User: A tryptophan sits in a loop at this site on argininosuccinate lyase from Caenimonas koreensis, possibly a single domain of the protein. The binder is a 68-residue minibinder.

Target: MLLAALLPIANTAVAGDADFVLSNRTGYDIESVFVVPTKQKNWGKDHLGDGILANGKSRKISFDKQSTNCVYDIAIHWVGYDSSHDRSWERIDLCAIHKISLYYNEKTDVTTMKAE

Starting binder: MVTLREVLKELRSLMNYMGREDYAELAPEFTIFTKRVNKITDEEEKQRELKEGLKILKEIKAIWKALQ

In silico complex, binder last:
Amino acid sequence: MLLAALLPIANTAVAGDADFVLSNRTGYDIESVFVVPTKQKNWGKDHLGDGILANGKSRKISFDKQSTNCVYDIAIHWVGYDSSHDRSWERIDLCAIHKISLYYNEKTDVTTMKAE
Amino acid sequence: MVTLREVLKELRSLMNYMGREDYAELAPEFTIFTKRVNKITDEEEKQRELKEGLKILKEIKAIWKALQ
Repeated sequence: MLLAALLPIANTAVAGDADFVLSNRTGYDIESVFVVPTKQKNWGKDHLGDGILANGKSRKISFDKQSTNCVYDIAIHWVGYDSSHDRSWERIDLCAIHKISLYYNEKTDVTTMKAE
Repeated sequence: MVTLREVLKELRSLMNYMGREDYAELAPEFTIFTKRVNKITDEEEKQRELKEGLKILKEIKAIWKALQ
């Protein structure tokens, strides 16, 4: 009788690889990017720090390797615009989505997130 | 010299400390602030308003940091 040995899965961030690339294709520069677990009460740190994500550029956003969280909320803020133009998206599964492109339709004033 | 961009960046830095509900209540006040400041033509008056907005945000941040 051959017993299959199951190795214990240590609580590492194996299934929680949420790292992704954010690509700015909106025509506007991004001042701030916030990406936090959906259940977190605050938005955490700005992933851009003192920099910006210029139009046409991309940025890899990485998380603590110990994190197992997959579902995040994303908020962005634009260079030169007040908070009424801030945009956010909720419950994004970043373990399934590793590249996100942002587009802007000036006729509708809609910023669209496209998972790639 | 204090810029509107600097004030708005300070506002957004509160997102690291404030609960999302509290931030969502605060942020519209700075939309109103922005519209008011953009209508000020006297540069000395505009600077006074920008400095006051920045000071208020730094005071709010200090309170929330103390609660962490």

How should I read the results of mutating the binder?

Model: Every structure and binding effect here is computed, not measured. Each design is compared with the running best, initially the starting binder.

User: In helix 1, Leu8 grazes the target's Tyr81 and Asp82, while Asn16 lies against Gly44 and Lys45 and hydrogen-bonds to Asn42 and the Lys45 backbone. With L8T+N16D, would binding stay the same?

Model: No, it is predicted to decrease, and no reliable pose emerges. Threonine may weaken the helix, or a short acid may sit poorly beside the target's backbone.

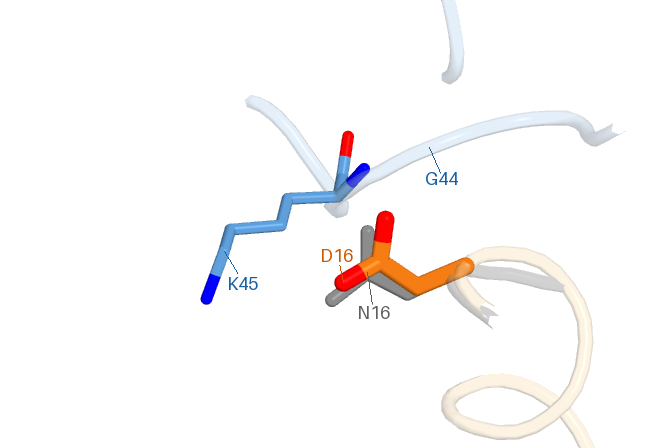
N16D beside the target's Gly44 and Lys45, with the old side chain gray, the new orange and target residues blue. Here and below, any dashes link polar atoms that lie close in one sampled model; the discussion ignores those that don't recur across predictions.

User: Thr31, in helix 2, rests on the target's Asp82. Is complex formation favoured or disfavoured by T31Y?

Model: Strongly disfavoured in the prediction, with no dependable placement. The aromatic ring is probably too bulky here.

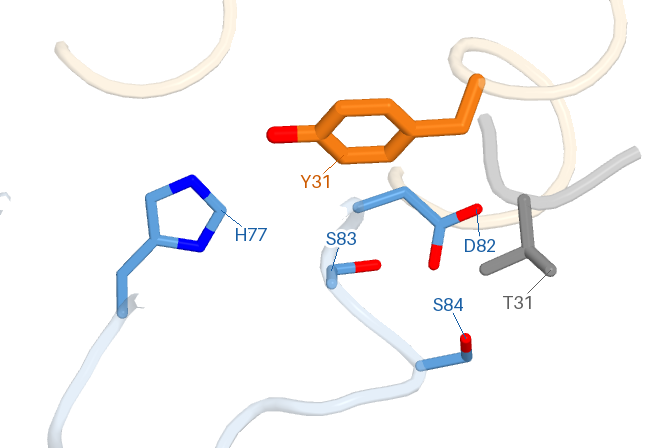
T31Y with the target's His77, Asp82, Ser83 and Ser84.

User: In helix 1, Arg5 forms a salt bridge with the target's Glu31. Met15 nestles against Phe34, Trp43 and His77, bonding backbone to backbone with Trp43 and Gly44. True or false: R5I+M15F would favour binding.

Model: False; predicted binding falls sharply and the pose is uncertain. Isoleucine cannot form the salt bridge, and rigid phenylalanine may not fit where methionine bends between rings.

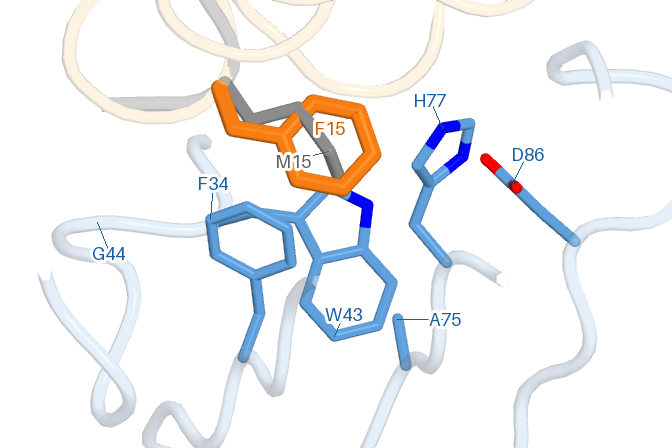
M15F among the target's Phe34, Trp43 and His77.

User: Further helix 1 contacts come from Leu11, brushing the target's Ser83, and Arg12, lying against His77 and hydrogen-bonding to it. Would L11G+R12N disrupt binding?

Model: Yes, severely, the prediction suggests, leaving no clear pose. Asparagine lacks arginine's reach and charge, and glycine could loosen the helix.

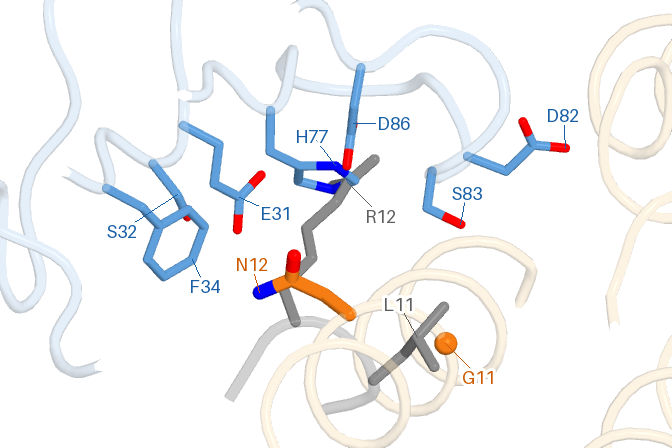
L11G+R12N near the target's Glu31, His77 and Ser83.

User: Arg20, in helix 2, hydrogen-bonds to the target's backbone at Pro37, Thr38, Gln40 and Lys41, lies against Lys41, Asn42 and Trp43, and pairs with Asp73. Asn16 adjoins the same loop. Is N16R+R20E a gain or a loss?

Model: Seemingly a large loss, with no trustworthy model of the complex. Glutamate would face Asp73 and backbone oxygens, while Arg16 would approach the target's Lys45, so either might be repelled.

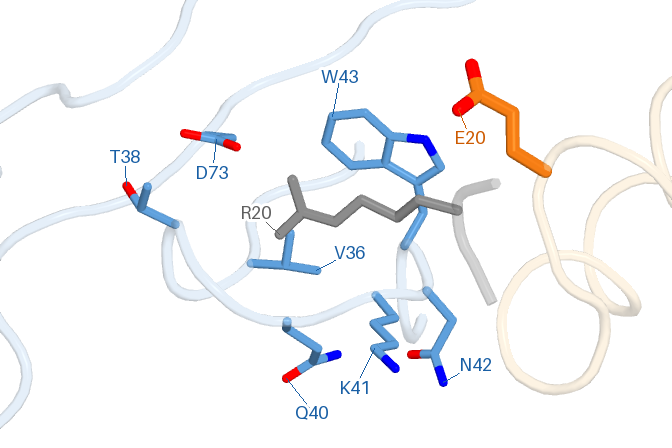
R20E with the target's Thr38, Gln40, Trp43 and Asp73.

User: Ala27, in helix 2, just reaches the target's Ser83. If I change it and the loop-binding Arg20 with R20Q+A27D, does binding go down?

Model: Yes, predicted binding drops steeply, and docking is uncertain. Neutral glutamine probably cannot replace arginine's salt bridge and many hydrogen bonds, though Asp27 may contribute.

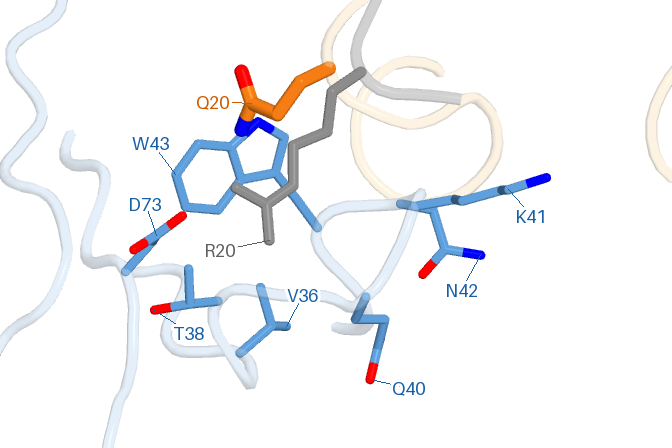
R20Q laid onto the earlier design's pose, near the target's Trp43 and Asp73.

User: Arg12 holds the target's His77, and Met18, in the binder's loop, skims Lys41 and Asn42. Would R12Q+M18R leave binding unchanged?

Model: No, it is expected to decrease greatly, with no settled pose. Glutamine removes a positive charge near the target's Glu31, and Arg18 adds one near Lys41; either could hurt.

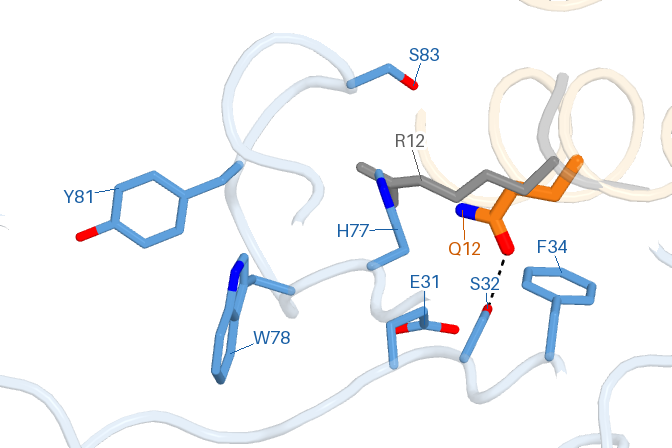
R12Q with the target's Glu31, Phe34 and His77.

User: Back to Arg20, paired with the target's Asp73, and Ala27, at the edge of Ser83. Does R20L+A27L favour or disfavour the complex?

Model: It is predicted to disfavour it heavily, and no convincing pose appears. Leucine's side chain offers no hydrogen bonds, which likely matters in so polar a pocket.

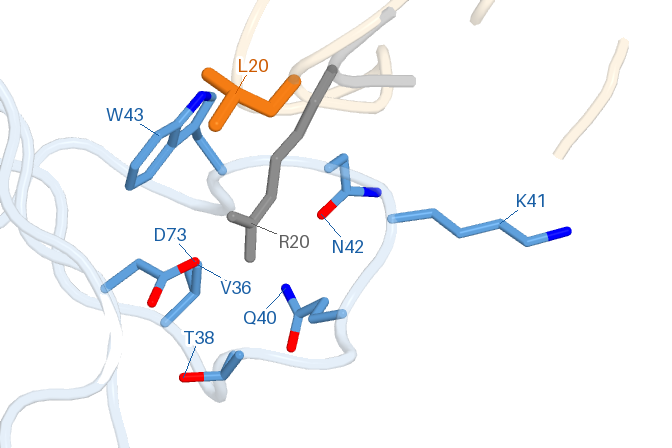
R20L laid onto the earlier design's pose, near the target's Thr38, Trp43 and Asp73.

User: Tyr23, in helix 2, lightly touches the target's His77 and Ser83, while Arg20 fills that pocket. True or false: R20K+Y23S would favour binding.

Model: False; modelled binding is much weaker, without a reliable pose. Lysine keeps the charge but lacks arginine's flat, multi-donor tip, so charge alone may be insufficient. Losing the tyrosine could also matter.

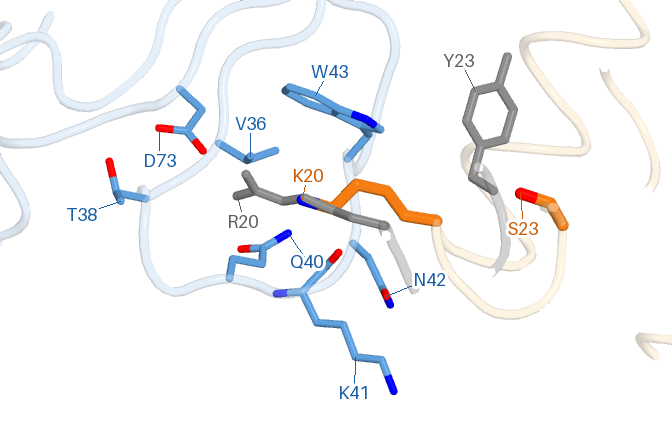
R20K+Y23S with the target's Gln40, Trp43 and Asp73.

User: Lys9, in helix 1, makes a salt bridge with the target's Glu31. Would K9E disrupt binding?

Model: Yes, binding is predicted to suffer, and the placement becomes doubtful. Reversing the charge probably turns attraction into repulsion.

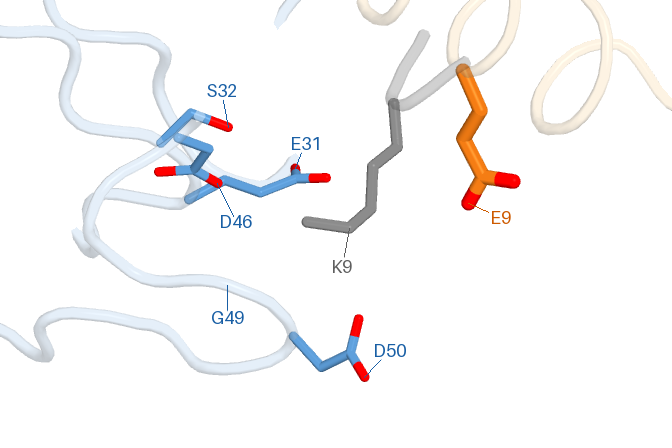
K9E near the target's Glu31, Asp46 and Asp50.

User: Leu8 is marginal to the target's Tyr81 and Asp82, while Met15 sits among Phe34, Trp43 and His77. Is L8K+M15L a gain or a loss?

Model: A predicted loss, with no firm pose. Branched leucine may fit the rings less well than methionine, although Lys8 cannot be ruled out.

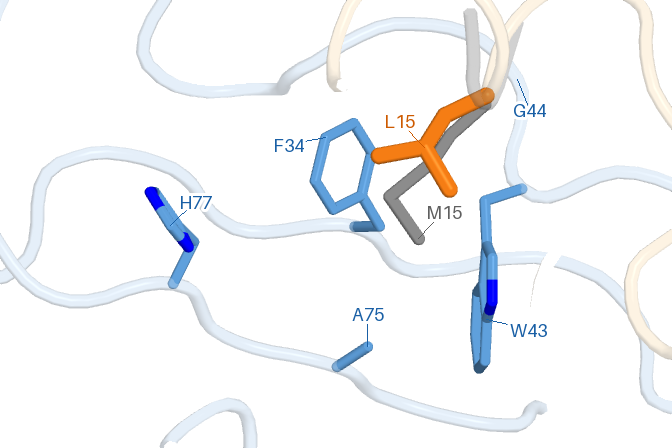
M15L among the target's Phe34, Trp43 and His77.

User: Asn16 bonds to the target's Asn42 and Lys45, and Gly19, in the binder's loop, grazes Lys41. If I introduce N16E+G19S, does binding go down?

Model: No, predicted binding goes up, making this the running best. Glu16 keeps the backbone bond to Asn42 and the packing against Gly44 and Lys45, but loses the bond to Lys45's backbone. Ser19 still only grazes Lys41. Elsewhere, Met15 loses the target's His77 and Thr34 loses Asp82. Glutamate, longer than aspartate, may better approach Lys45's charge, but neither mutation is isolated.

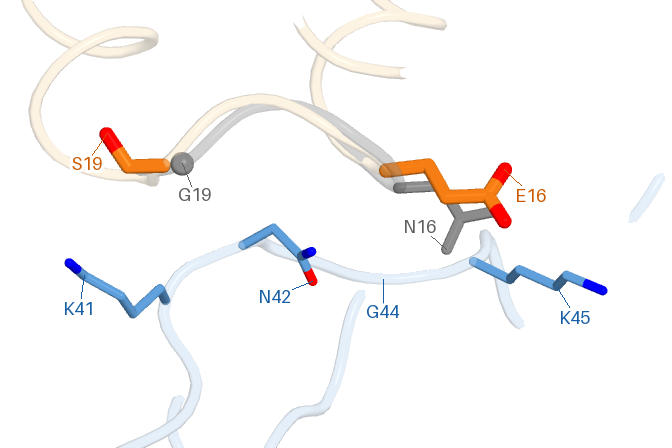
N16E+G19S beside the target's Lys41, Asn42, Gly44 and Lys45.

User: Thr31 now only skims the target's Asp82, Ser83 and Ser84. With T31V as the only difference, would binding remain the same?

Model: No, it is predicted to increase, and T31V joins N16E+G19S in the running best. Val31 settles against Asp82, while Arg20 stops packing against the target's Lys41. Swapping a hydroxyl for a methyl probably improves packing without tyrosine's bulk.

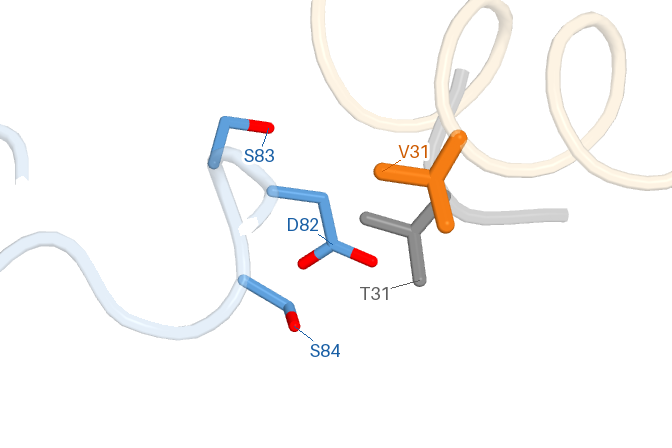
T31V with the target's Asp82, Ser83 and Ser84.

User: Met15 now lies against the target's Phe34 and Trp43, and Glu16 against Gly44 and Lys45. Is the complex favoured or disfavoured by M15F+E16N?

Model: Strongly disfavoured, by prediction, with no credible pose. Asparagine is tolerated in the starting binder, so suspicion falls mainly on phenylalanine, present in both poorly faring M15F designs.

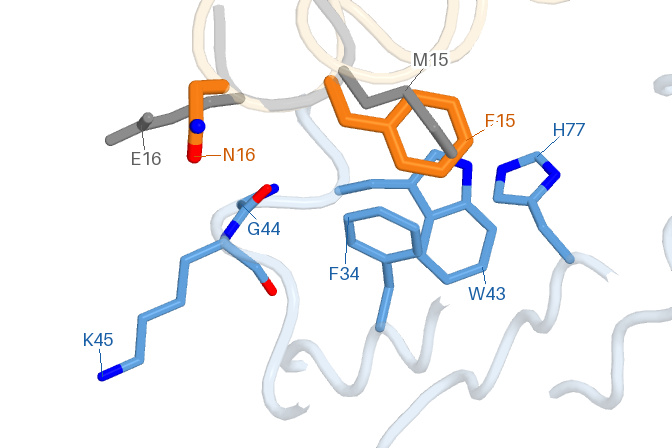
M15F+E16N with the target's Phe34, Trp43, Gly44 and Lys45.

User: Ser19 brushes the target's Lys41, and Arg20 still ties the loop to Asp73. True or false: S19I+R20S would favour binding.

Model: False; a large drop is predicted, and the pose is unresolved. Serine is probably too short to span the pocket, and isoleucine may strain the binder's loop.

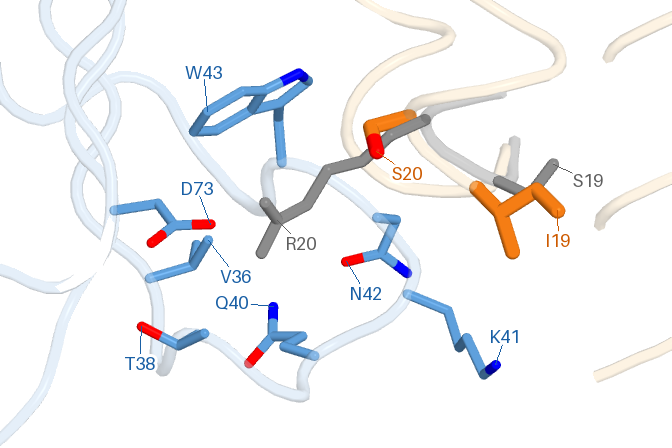
S19I+R20S laid onto the earlier design's pose, near the target's Lys41, Trp43 and Asp73.

User: Arg12 now pairs with the target's Glu31 as well as holding His77, and Val31 rests on Asp82. Would R12T+V31K disrupt binding?

Model: Yes, the predicted disruption is large. Thr12 keeps the His77 contacts and adds Phe34, but loses the salt bridge. Lys31 lies against Ser84 instead of Asp82. Arg20 regains the target's Lys41, while Met15 loses its backbone bond to Gly44. The missing salt bridge or the long side chain at binder position 31 could explain the fall.

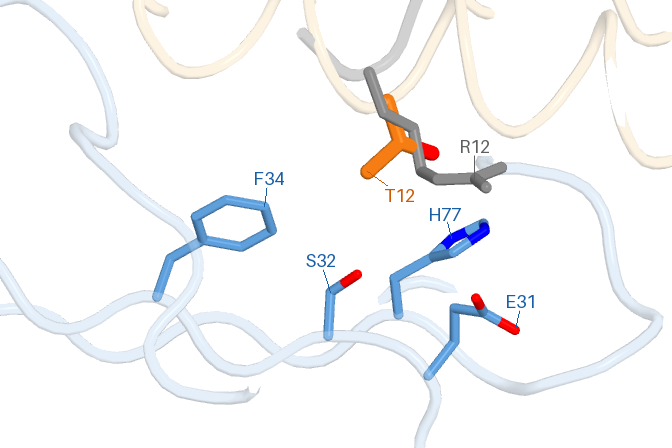
R12T with the target's Glu31, Ser32, Phe34 and His77.

User: Arg5 and Leu8 make no consistent target contact in the running best. Is R5Y+L8Q a gain or a loss?

Model: Seemingly a gain in predicted binding, so it becomes the running best. Tyr5 lies against the target's Glu31 and hydrogen-bonds to it, while Gln8 just reaches Asp82. Tyrosine's ring and hydroxyl plausibly help, though the two mutations cannot be separated.

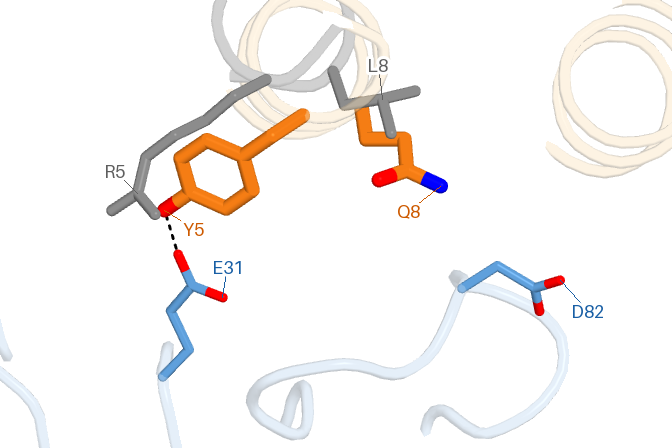
R5Y+L8Q with the target's Glu31 and Asp82.

User: Which design is best overall?

Model: That one, carrying R5Y+L8Q+N16E+G19S+T31V. It is predicted to bind far better than the start, with a confidently modelled interface.

Final binder: MVTLYEVQKELRSLMEYMSREDYAELAPEFVIFTKRVNKITDEEEKQRELKEGLKILKEIKAIWKALQ

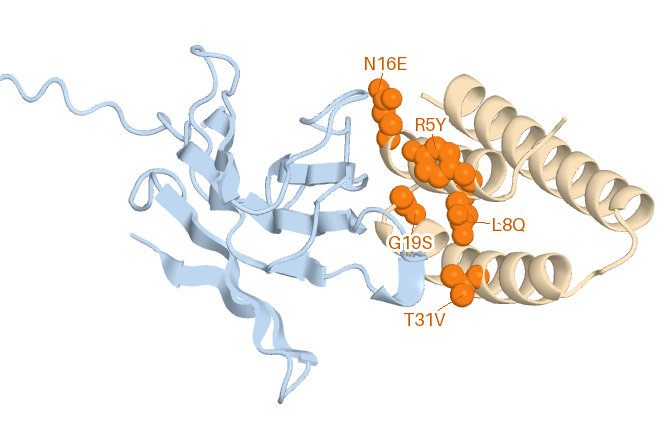
The final complex, target pale blue and binder pale orange, with side chains that differ from the start as orange spheres.

User: What does this target want from a binder?

Model: The predictions favour arginine at binder position 20, bonding to the target's loop backbone and Asp73, and flexible methionine at 15, against Phe34 and Trp43. Every design replacing either fares worse, though always alongside another mutation.

They also favour positive side chains facing the target's acids: in the final model, Arg12 pairs with Glu31 and holds His77, while Lys9 pairs with Asp50. Around these, Glu16 forms a salt bridge with the target's Lys45, Tyr5 hydrogen-bonds to Glu31, and compact, nonpolar Val31 rests on Asp82.

The predictions argue against an acid at binder position 9, shorter neutral residues at 12, rigid or branched ones at 15, anything replacing arginine at 20, and bulk at 31.